Interviewer: Let's start with the two molecules. What is the target?

Designer: It is a CULT domain-containing protein from Spiruromorpha, and this is the stretch being modelled: MYLLWLMSCAALTIPAGSVALLCRNCGHDIVKGSALTNEKSVKAIRSYNMTILGRNQLVQVFENAVPEKFDVITASTAELRLAGKSYLADTWWPNYEWTVCVCPSCGFHLGWYFQSGNIQAKMHKSFVGLVLDYLISEEYVDLLTWVP

Interviewer: And the binder?

Designer: A 93-residue minibinder, which begins as this parent sequence: QVLERYRYMLSLGKDEIVEVEFIVRKKGGYRTYDFVLRLPDGKRFIFRVSSSSDHRFLYMLPHRAARYLEEGKDEEAKKALKVLVASILEELR

In silico complex, binder last:
């Protein structure tokens, strides 16, 4: 029983060779380049394209009520921990509830989980919005090499 | 008062080196840990980490690096220090 469980878990961790964006506060792997998406929002006050991990990505700028501005990228999945309740109020994607997401290793706020719930539709959609300035590219980190 | 001192060098390419020094000191009944980074242009950054530190933000990388070194997890410490140096260099551009 125990050995079969461990073998199943090991089979789920297939090395891909793709690089990640890391939590800038602690270095934890957050999102792989292959998971990056371009979820467009009409609420963005501006947007621009940027090459991230070799991919052309839409960066969208949002402003909260404080005000604070966030340059946001989106992904289908990421290594995050949901913190607290979901809310509809003040959402940047209309009809999506948002939940604060934090680094699962250090607890630093990295973005939000967005989910759309429609009981009458047979599909739900979800994605993650990540604050670009709170991440650092593993590619950039890997340019540094230790000298013996 | 200095218990241990470690020196590391990170290459940025093109003969540019960042020196990373880790200094363990004993003060009274507790230890303190300093990371001293020296950039190629001569700028220095000093991060003090103590066992009683309550910093929740921006400086978790030095704290994690110190803990990894205490636990003999050298590769984890090296990664944390690389991310720290890379983050500082990106902010200075």
């Amino acid at each position: 029983m125990y050995l079969l469980w461990l073998m199943s878990c090991a089979a789920l961790t297939i090395p891909a060779g793709s690089v990640a964006l890391l939590c800038r506060n602690c270095g934890h792997d957050i999102v792989k380049g292959s998971a990056l998406t371009n979820e467009k929002s009409v609420k963005a006050i501006r947007s621009y394209n940027m090459t991230i991990l070799g991919r052309n990505q839409l960066v969208q700028v949002f402003e909260n009520a404080v005000p604070e501005k966030f340059d946001v990228i989106t992904a289908s999945t990421a290594e995050l921990r949901l913190a607290g309740k979901s809310y509809l109020a003040d959402t940047w994607w209309p009809n999506y509830e948002w939940t604060v997401c934090v680094c699962p290793s250090c607890g630093f706020h990295l973005g939000w989980y967005f989910q759309s719930g429609n009981i009458q539709a047979k599909m739900h959609k979800s994605f993650v919005g990540l604050v670009l300035d709170y991440l650092i590219s593993e590619e950039y980190v890997d340019l540094l090499t230790w000298v013996p | 008062q200095v218990l241990e001192r470690y020196r590391y060098m990170l290459s940025l390419g093109k003969d540019e080196i960042v020196e990373v020094e880790f200094i363990v000191r004993k003060k009274g009944g507790y230890r303190t840990y300093d990371f001293v980074l020296r950039l190629p242009d001569g700028k220095r950054f000093i991060f003090r980490v103590s066992s009683s530190s309550d910093h929740r933000f921006l400086y978790m990388l030095p704290h994690r690096a110190a803990r990894y070194l205490e636990e003999g997890k050298d590769e984890e410490a090296k990664k944390a220090l690389k991310v720290l140096v890379a983050s500082i260099l990106e902010e200075l551009r």

Interviewer: Where does it sit?

Designer: Mostly against the target's C-terminal stretch, from Glu138 to Val147, and the loop from Arg24 to Asp29. The binder's first strand, residues 8 to 12, runs along Leu144 to Val147, with backbone hydrogen bonds from Met9 to Val147 and from Ser11 to Thr145. Its second helix covers Trp146, Leu144, Val141 and Tyr140, and reaches Arg24 and Asp29 through Glu90 and Lys79. Its first helix brings Leu61 and Arg64 to Asn25, Cys26 and Ser105. All of this is computed: the structures are models, and every change in binding is a prediction, not a measurement.

Interviewer: Could you give me your best estimate of whether Met9Pro, Leu10Ile and Leu58Ala together strengthen, weaken or preserve binding to the target?

Designer: They weaken it, by this estimate, and by a large margin, so the parent sequence stays. Met9 and Leu10 are on the first strand, where Met9 pairs with Val147 and Leu10 covers Leu144, Thr145 and Trp146. Leu58, in a loop, makes a backbone hydrogen bond to Asn25. The variant has no reliable predicted pose, so its new contacts can't be read. Proline has no backbone N-H to offer, which probably hurts the strand pairing, but the three edits can't be separated.

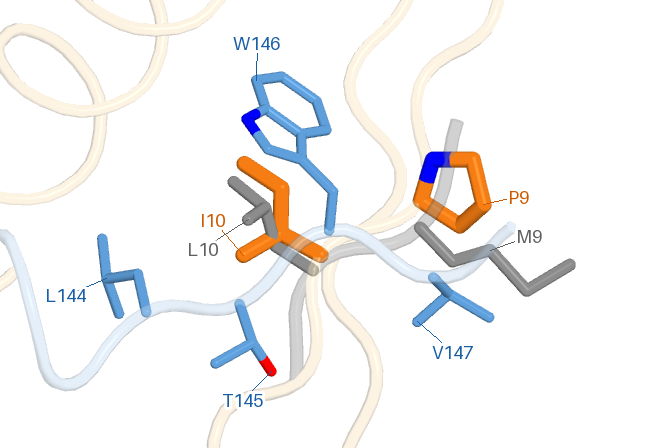
Met9Pro and Leu10Ile near Leu144, Thr145, Trp146 and Val147, with the old side chains gray, the new ones orange and the target's residues blue. The close-ups each come from a single predicted structure, whose polar contacts are dashed; some don't hold up in repeat predictions, and the text doesn't count them.

Interviewer: Does the variant with Ser11Lys, Lys78Ile and Arg93Glu strengthen or weaken the complex with the target?

Designer: It weakens it, and the predicted loss is large; the parent sequence is kept. Yet the edited positions hold on. Lys11 keeps the strand's backbone hydrogen bond with Thr145, and Ile78, on the second helix, still lies against Trp146 as Lys78 does. Glu93, at the tail, moves from the edge of Tyr140 to the target's Met1. The losses are elsewhere: Leu10 leaves Leu144, Val83 leaves Gly27, and Arg64 drops its hydrogen bond to the Ser105 side chain. The contacts don't say which edit is responsible.

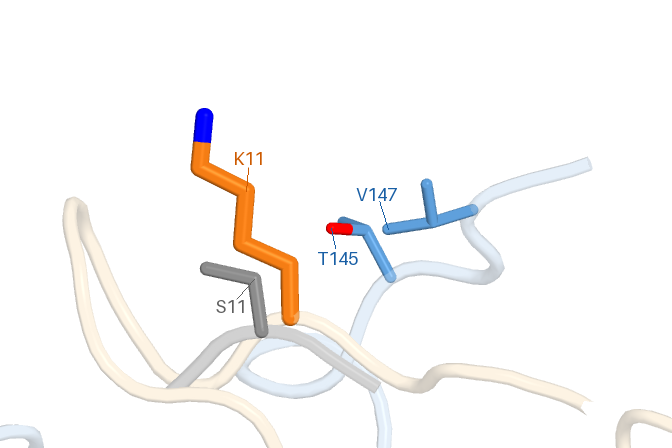
Ser11Lys near the target's Thr145 and Val147, with the old binder laid onto the new pose.

Interviewer: Do Arg56Asp and Leu81Phe compromise binding relative to the parent sequence?

Designer: Yes, they are predicted to compromise it badly, and neither is carried forward. Arg56 sits in a loop at the margin of Asn25, and Asp56 has no steady contact. Leu81, on the second helix, lies against Trp146, and so does Phe81. Around them, Met60 loses Asn25, Leu61 loses Cys26, and Arg64 loses its hydrogen bond to the Ser105 backbone. Some contacts appear, including one from Lys79 to the Gly27 backbone. The larger phenylalanine may be hard to accommodate, though that is only an inference.

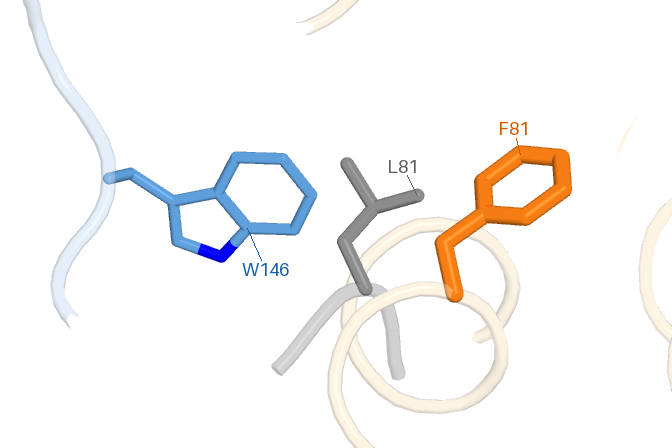
Leu81Phe beside the target's Trp146.

Interviewer: Do Phe57Met, Lys82Ala and Glu90Lys improve binding to the target?

Designer: No, the prediction is that they make it much worse, so the parent sequence stands. Phe57, in a loop, touches Phe108. Lys82, on the second helix, covers Val141 and Leu144 and hydrogen-bonds to the Leu144 backbone. Glu90, further along that helix, forms a salt bridge with Arg24 and rests on Tyr140. No dependable pose comes back for the variant. Glu90Lys would set a positive charge near the target's positive Arg24, a likely contributor, but the other two edits may matter as much.

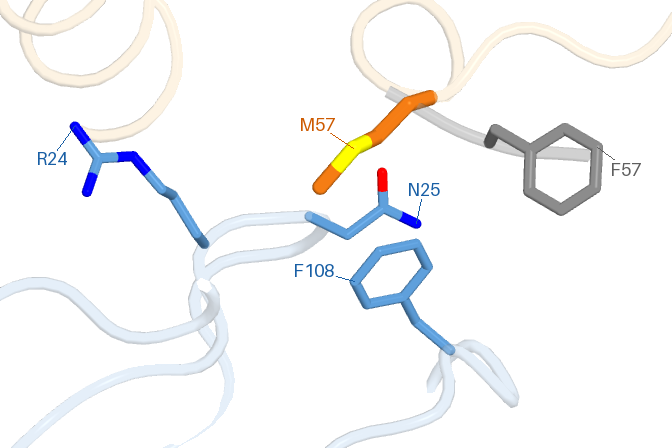
Phe57Met near Arg24, Asn25 and Phe108, with the variant laid onto the earlier design's pose.

Interviewer: Are Tyr8Glu, Leu12Phe and Lys79Arg neutral as far as binding goes?

Designer: No, they are predicted to be beneficial, and all three join the parent sequence. Glu8, on the first strand, still lies against Trp146, as Tyr8 did. At position 12 on the same strand, leucine touches only Leu144, while phenylalanine also reaches Tyr140 and Leu143. On the second helix, Arg79 keeps the salt bridge with Asp29 and adds a hydrogen bond to the Gly27 backbone. Val83 gives up Gly27. The wider aromatic surface at 12 plausibly helps, but the credit belongs to the set.

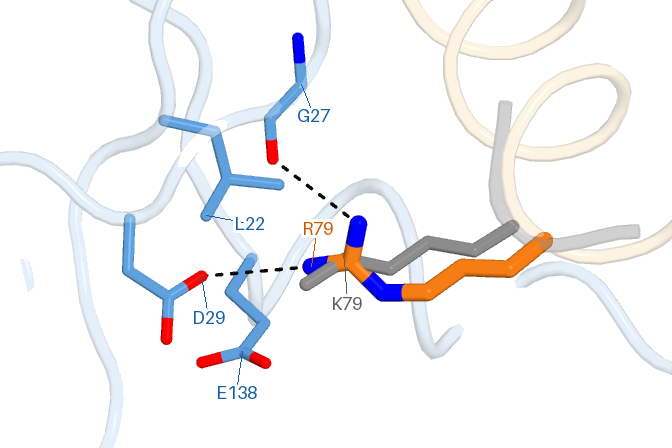
Lys79Arg near the target's Leu22, Gly27, Asp29 and Glu138.

Interviewer: What is your best estimate for Phe12Leu, Arg79Lys and Ser87Asn: do they strengthen, weaken or preserve binding?

Designer: They weaken it, by this estimate, so the parent sequence is unchanged. Leu12 keeps Leu143 and Leu144 but gives up Tyr140. Lys79 loses both the Asp29 salt bridge and the Gly27 hydrogen bond. Asn87, on the second helix, does well on paper: its side chain hydrogen-bonds to Arg24, where Ser87 used its own backbone. Those gains apparently don't offset what is lost at 12 and 79.

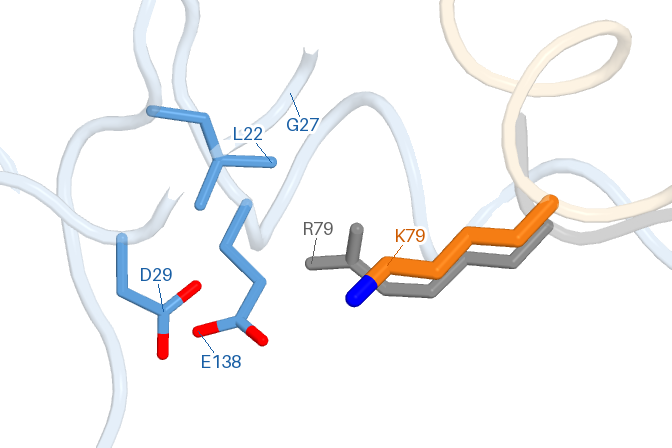
Arg79Lys near the target's Leu22, Gly27, Asp29 and Glu138.

Interviewer: Does the variant with Ile17Leu, Ser87Gln and Glu90Gln strengthen or weaken the complex?

Designer: It does neither; the prediction is about level, and the parent sequence is retained. Position 17, on the second strand, only grazes Val147 with either side chain. Gln87 hydrogen-bonds to the Arg24 backbone and extends to Ile136. Gln90 swaps the salt bridge with Arg24 for a hydrogen bond and stays on Tyr140. Glutamine is polar but uncharged, so it can plausibly stand in for glutamate here.

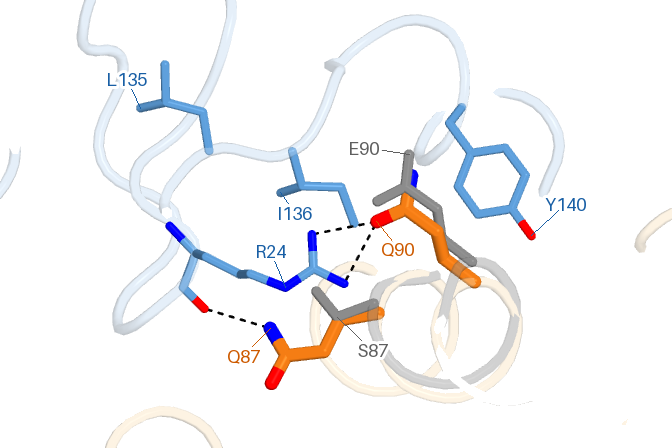
Ser87Gln and Glu90Gln near the target's Arg24, Leu135, Ile136 and Tyr140.

Interviewer: Do Phe12Leu, Lys78Arg and Glu91Ile compromise binding relative to the parent sequence?

Designer: Yes, severely, according to the prediction, and the parent sequence remains. Leu12 is left with Leu144 alone, without Tyr140 and Leu143. Arg78 still covers Trp146. Glu91, near the end of the second helix, sits at the fringe of Arg24, and Ile91 has no steady contact. Ser87 also loses its hold on Arg24, and Val20 leaves Trp146. Removing a negative charge near Arg24 may contribute, alongside the smaller side chain at 12.

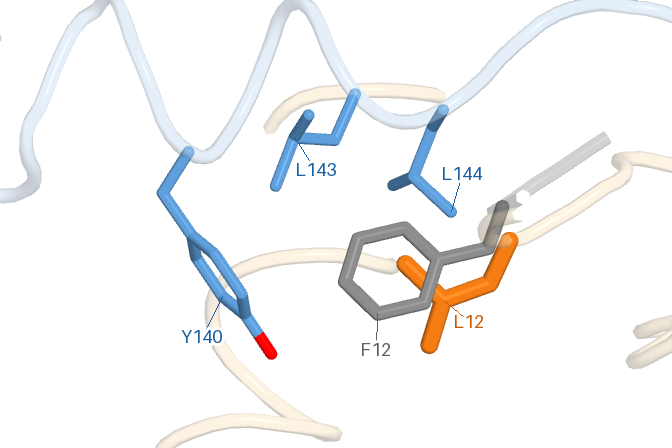
Phe12Leu near the target's Tyr140, Leu143 and Leu144.

Interviewer: Do Gln1Met and Phe57His improve binding to the target?

Designer: Yes, by prediction, and both are carried forward. The contacts don't explain it well. Residue 1, at the start of the first strand, and residue 57, in its loop, have no steady contact with the target before or after. What changes is elsewhere: Lys82 gains a salt bridge with Asp142, while Arg93 leaves Tyr140. Whether either edit causes that can't be told.

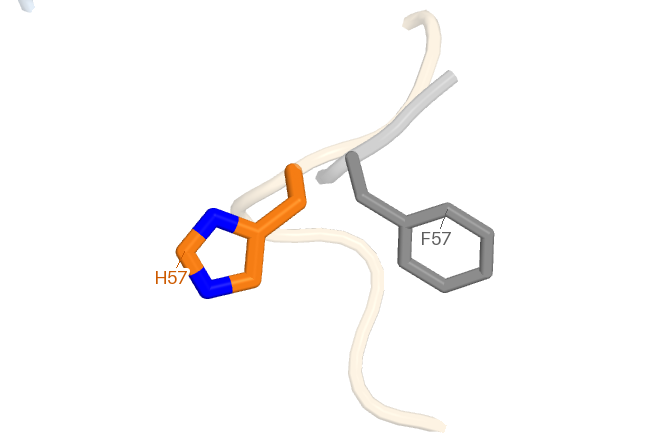
Phe57His, with no target residue close enough to be drawn.

Interviewer: Is the pair Leu10Phe and Lys82His a neutral change as far as binding goes?

Designer: No, it is predicted to be strongly detrimental, and the parent sequence holds. Leu10 covers Leu144, Thr145 and Trp146 from the strand. From the helix, Lys82 touches Val141, Leu144 and Trp146, bonds to the Leu144 backbone and pairs with Asp142. The variant gives no trustworthy pose. Histidine is shorter and often uncharged, so it is probably a poor replacement for lysine facing Asp142, though Leu10Phe could be equally to blame.

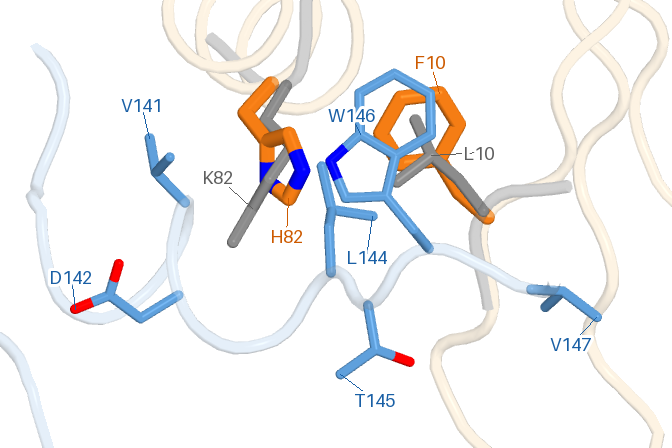
Leu10Phe and Lys82His near the target's Val141, Asp142, Leu144, Thr145, Trp146 and Val147.

Interviewer: What is your estimate for Glu16Val, Met60Ser and Ser87Val: stronger, weaker or preserved binding?

Designer: Stronger, by this estimate, and the three edits enter the parent sequence. Residue 16, on the second strand, has no steady contact either way. Ser60, in the loop before the first helix, gives up Met60's contacts with Cys26 and Cys106 and only grazes Asn25. Val87 loses the backbone hydrogen bond to Arg24 but rests on both Arg24 and Ile136. Nonpolar valine suits Ile136, a plausible part of the gain, though no variant isolates it.

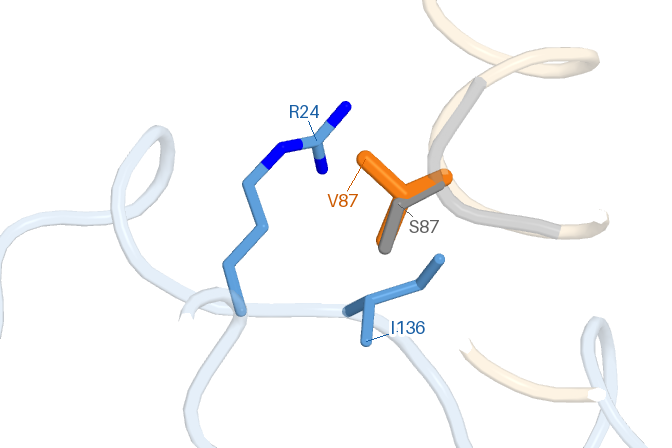
Ser87Val near the target's Arg24 and Ile136.

Interviewer: Does the variant with Leu10Val, Phe12Leu and Val20Leu strengthen or weaken the complex?

Designer: It is predicted to weaken it, so the parent sequence stays. Val10 keeps Leu144 and Trp146 but no longer reaches Thr145, as might be expected of a smaller side chain. Leu12 this time holds Tyr140, Leu143 and Leu144, and Leu20, on the second strand, stays on Trp146. Further away, Lys78 loses its backbone hydrogen bond to Trp146, Lys82 its salt bridge with Asp142, and Glu90 its contact with Tyr140.

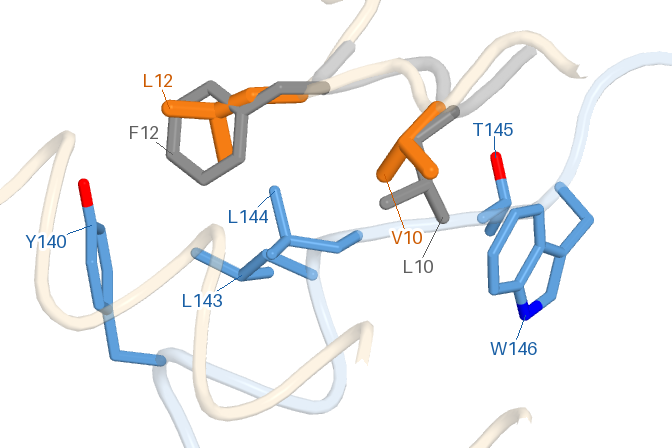
Leu10Val and Phe12Leu near the target's Tyr140, Leu143, Leu144, Thr145 and Trp146.

Interviewer: Do Met9Arg and Ser11Lys compromise binding relative to the parent sequence?

Designer: No, the variant is predicted to match it, and the parent sequence is kept. Both positions preserve their backbone hydrogen bonds, to Val147 and Thr145. Arg9 trades Met9's contact with the Val147 side chain for a hydrogen bond to the Pro148 backbone. Lys11 loses the serine side chain's hydrogen bonds to Thr145 but lies along Val147. The gains and losses seem to cancel.

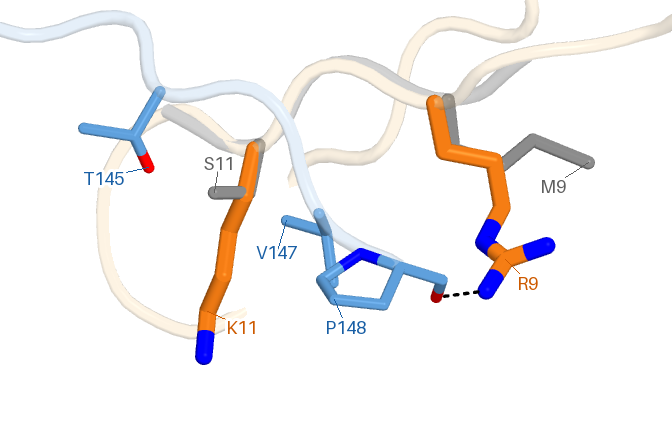
Met9Arg and Ser11Lys near the target's Thr145, Val147 and Pro148.

Interviewer: Do Val20Phe and Arg93Ser improve binding to the target?

Designer: No, they are predicted to make it worse, and neither is kept. Phe20 still meets Trp146, and neighbouring Phe22 now joins it. Ser93 loses the slight touch Arg93 had on Tyr140. The notable loss is the salt bridge between Lys82 and Asp142. More aromatic surface at Trp146 evidently doesn't compensate in the model.

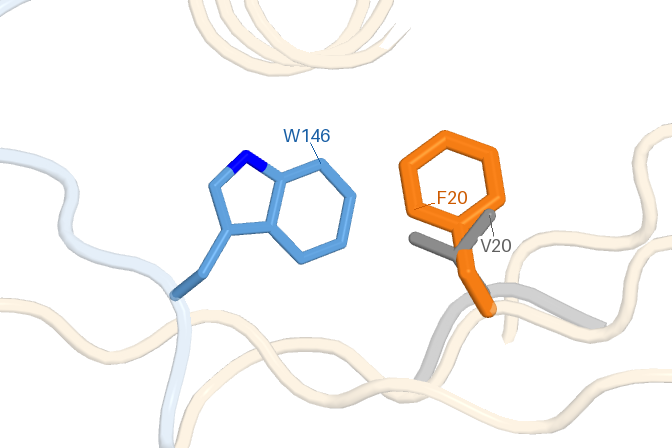
Val20Phe beside the target's Trp146.

Interviewer: Are Leu61Phe and Glu91Phe neutral as far as binding goes?

Designer: No, they are predicted to be detrimental, and the parent sequence stands. Phe61, on the first helix, touches more of the loop, from Arg24 to Gly27, but loses the backbone hydrogen bond with Asn25 that accompanies Leu61. Phe91 gives up the salt bridge Glu91 now makes with Arg24. Lys78 and Leu81 also lose contacts with Trp146. An uncharged ring can't replace glutamate's attraction to Arg24, which may be part of the cost.

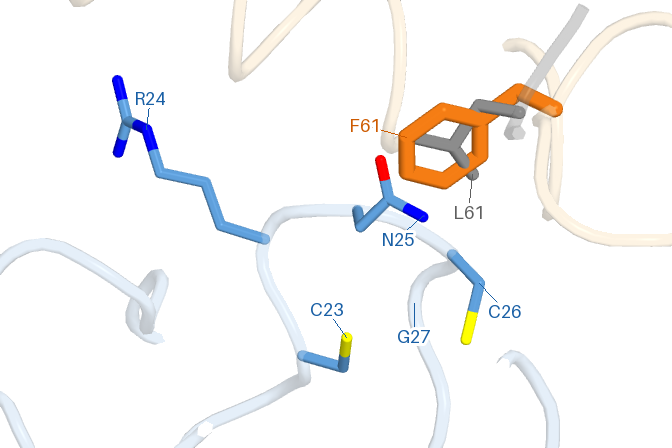
Leu61Phe near the target's Cys23, Arg24, Asn25, Cys26 and Gly27.

Interviewer: What is your estimate for Arg7Phe, Ala66Ser and Lys78Ile: do they strengthen, weaken or preserve binding?

Designer: They weaken it substantially, by this estimate, so the parent sequence is retained. Residue 7 on the first strand and residue 66 on the first helix have no steady contact before or after. Ile78 stays on Trp146 but without the backbone hydrogen bond Lys78 makes there. Leu10 loses Thr145, Val20 loses Trp146 and Lys82 loses Val141, while Ser60 gains Asn25. Losing lysine's charge at 78 may matter, but the edits are not separated.

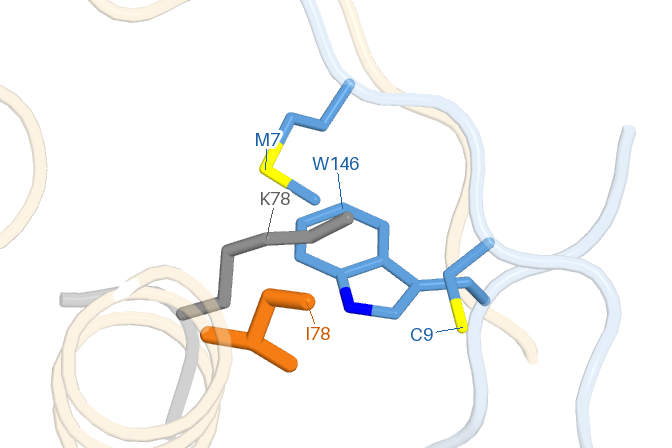
Lys78Ile near the target's Met7, Cys9 and Trp146, with the old binder laid onto the new pose.

Interviewer: Does the variant with Tyr6Phe, Arg7Phe and Lys78Ile strengthen or weaken the complex?

Designer: It weakens it, again by a large predicted margin, and the parent sequence is unchanged. Residues 6 and 7, both on the first strand, lack steady contact in either version. Ile78 again keeps Trp146 and loses the backbone hydrogen bond. Lys82 lets go of both Val141 and Asp142. Because Arg7Phe accompanies Lys78Ile here too, the blame can't be assigned to one of them.

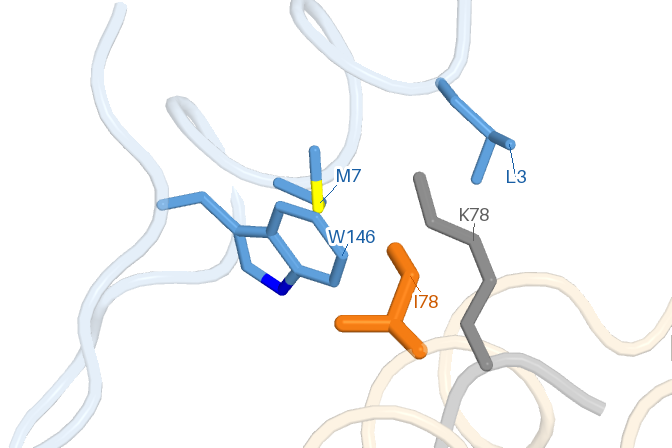
Lys78Ile near the target's Leu3, Met7 and Trp146.

Interviewer: So which design is the overall best?

Designer: The parent sequence as it stands after Glu16Val, Met60Ser and Ser87Val, which is predicted to bind far better than the starting one: MVLERYREMLSFGKDVIVEVEFIVRKKGGYRTYDFVLRLPDGKRFIFRVSSSSDHRHLYSLPHRAARYLEEGKDEEAKRALKVLVAVILEELR

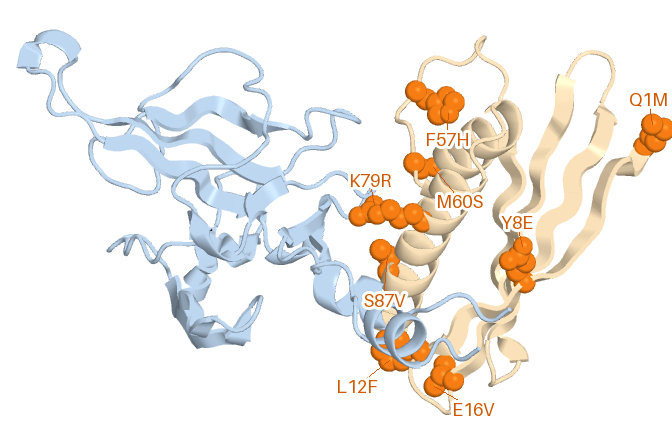
The whole final complex, with the target pale blue, the binder pale orange and the side chains that differ from the start shown as orange spheres.

Interviewer: What does this target want from a binder?

Designer: The predictions favor a first strand that keeps its backbone pairing with Thr145 and Val147. Proline at 9 appears only in a much weaker variant, while arginine at 9 with lysine at 11 is tolerated. Leucine suits position 10, against Leu144 to Trp146; isoleucine, phenylalanine and valine all occur in weaker variants. Phenylalanine is favored at 12, since each return to leucine comes with a loss, always in company.

On the second helix, charge should complement the target: arginine at 79 for Asp29, lysine at 82 for Asp142 and the Leu144 backbone, and glutamate at 90 and 91 for Arg24. Glutamine at 90 seems acceptable; lysine there is a risk. Valine at 87 suits Ile136. Keep lysine at 78, because every variant that changes it is much weaker, though never on its own.

Around Trp146, valine at 20 and leucine at 81 look safer than bulkier choices, and leucine at 61 looks safer than phenylalanine beside Asn25 and Cys26. Extra contact alone is a poor guide: several weaker variants gain some. And since the edits always came in groups, each of these preferences is a lead to test singly, not a settled rule.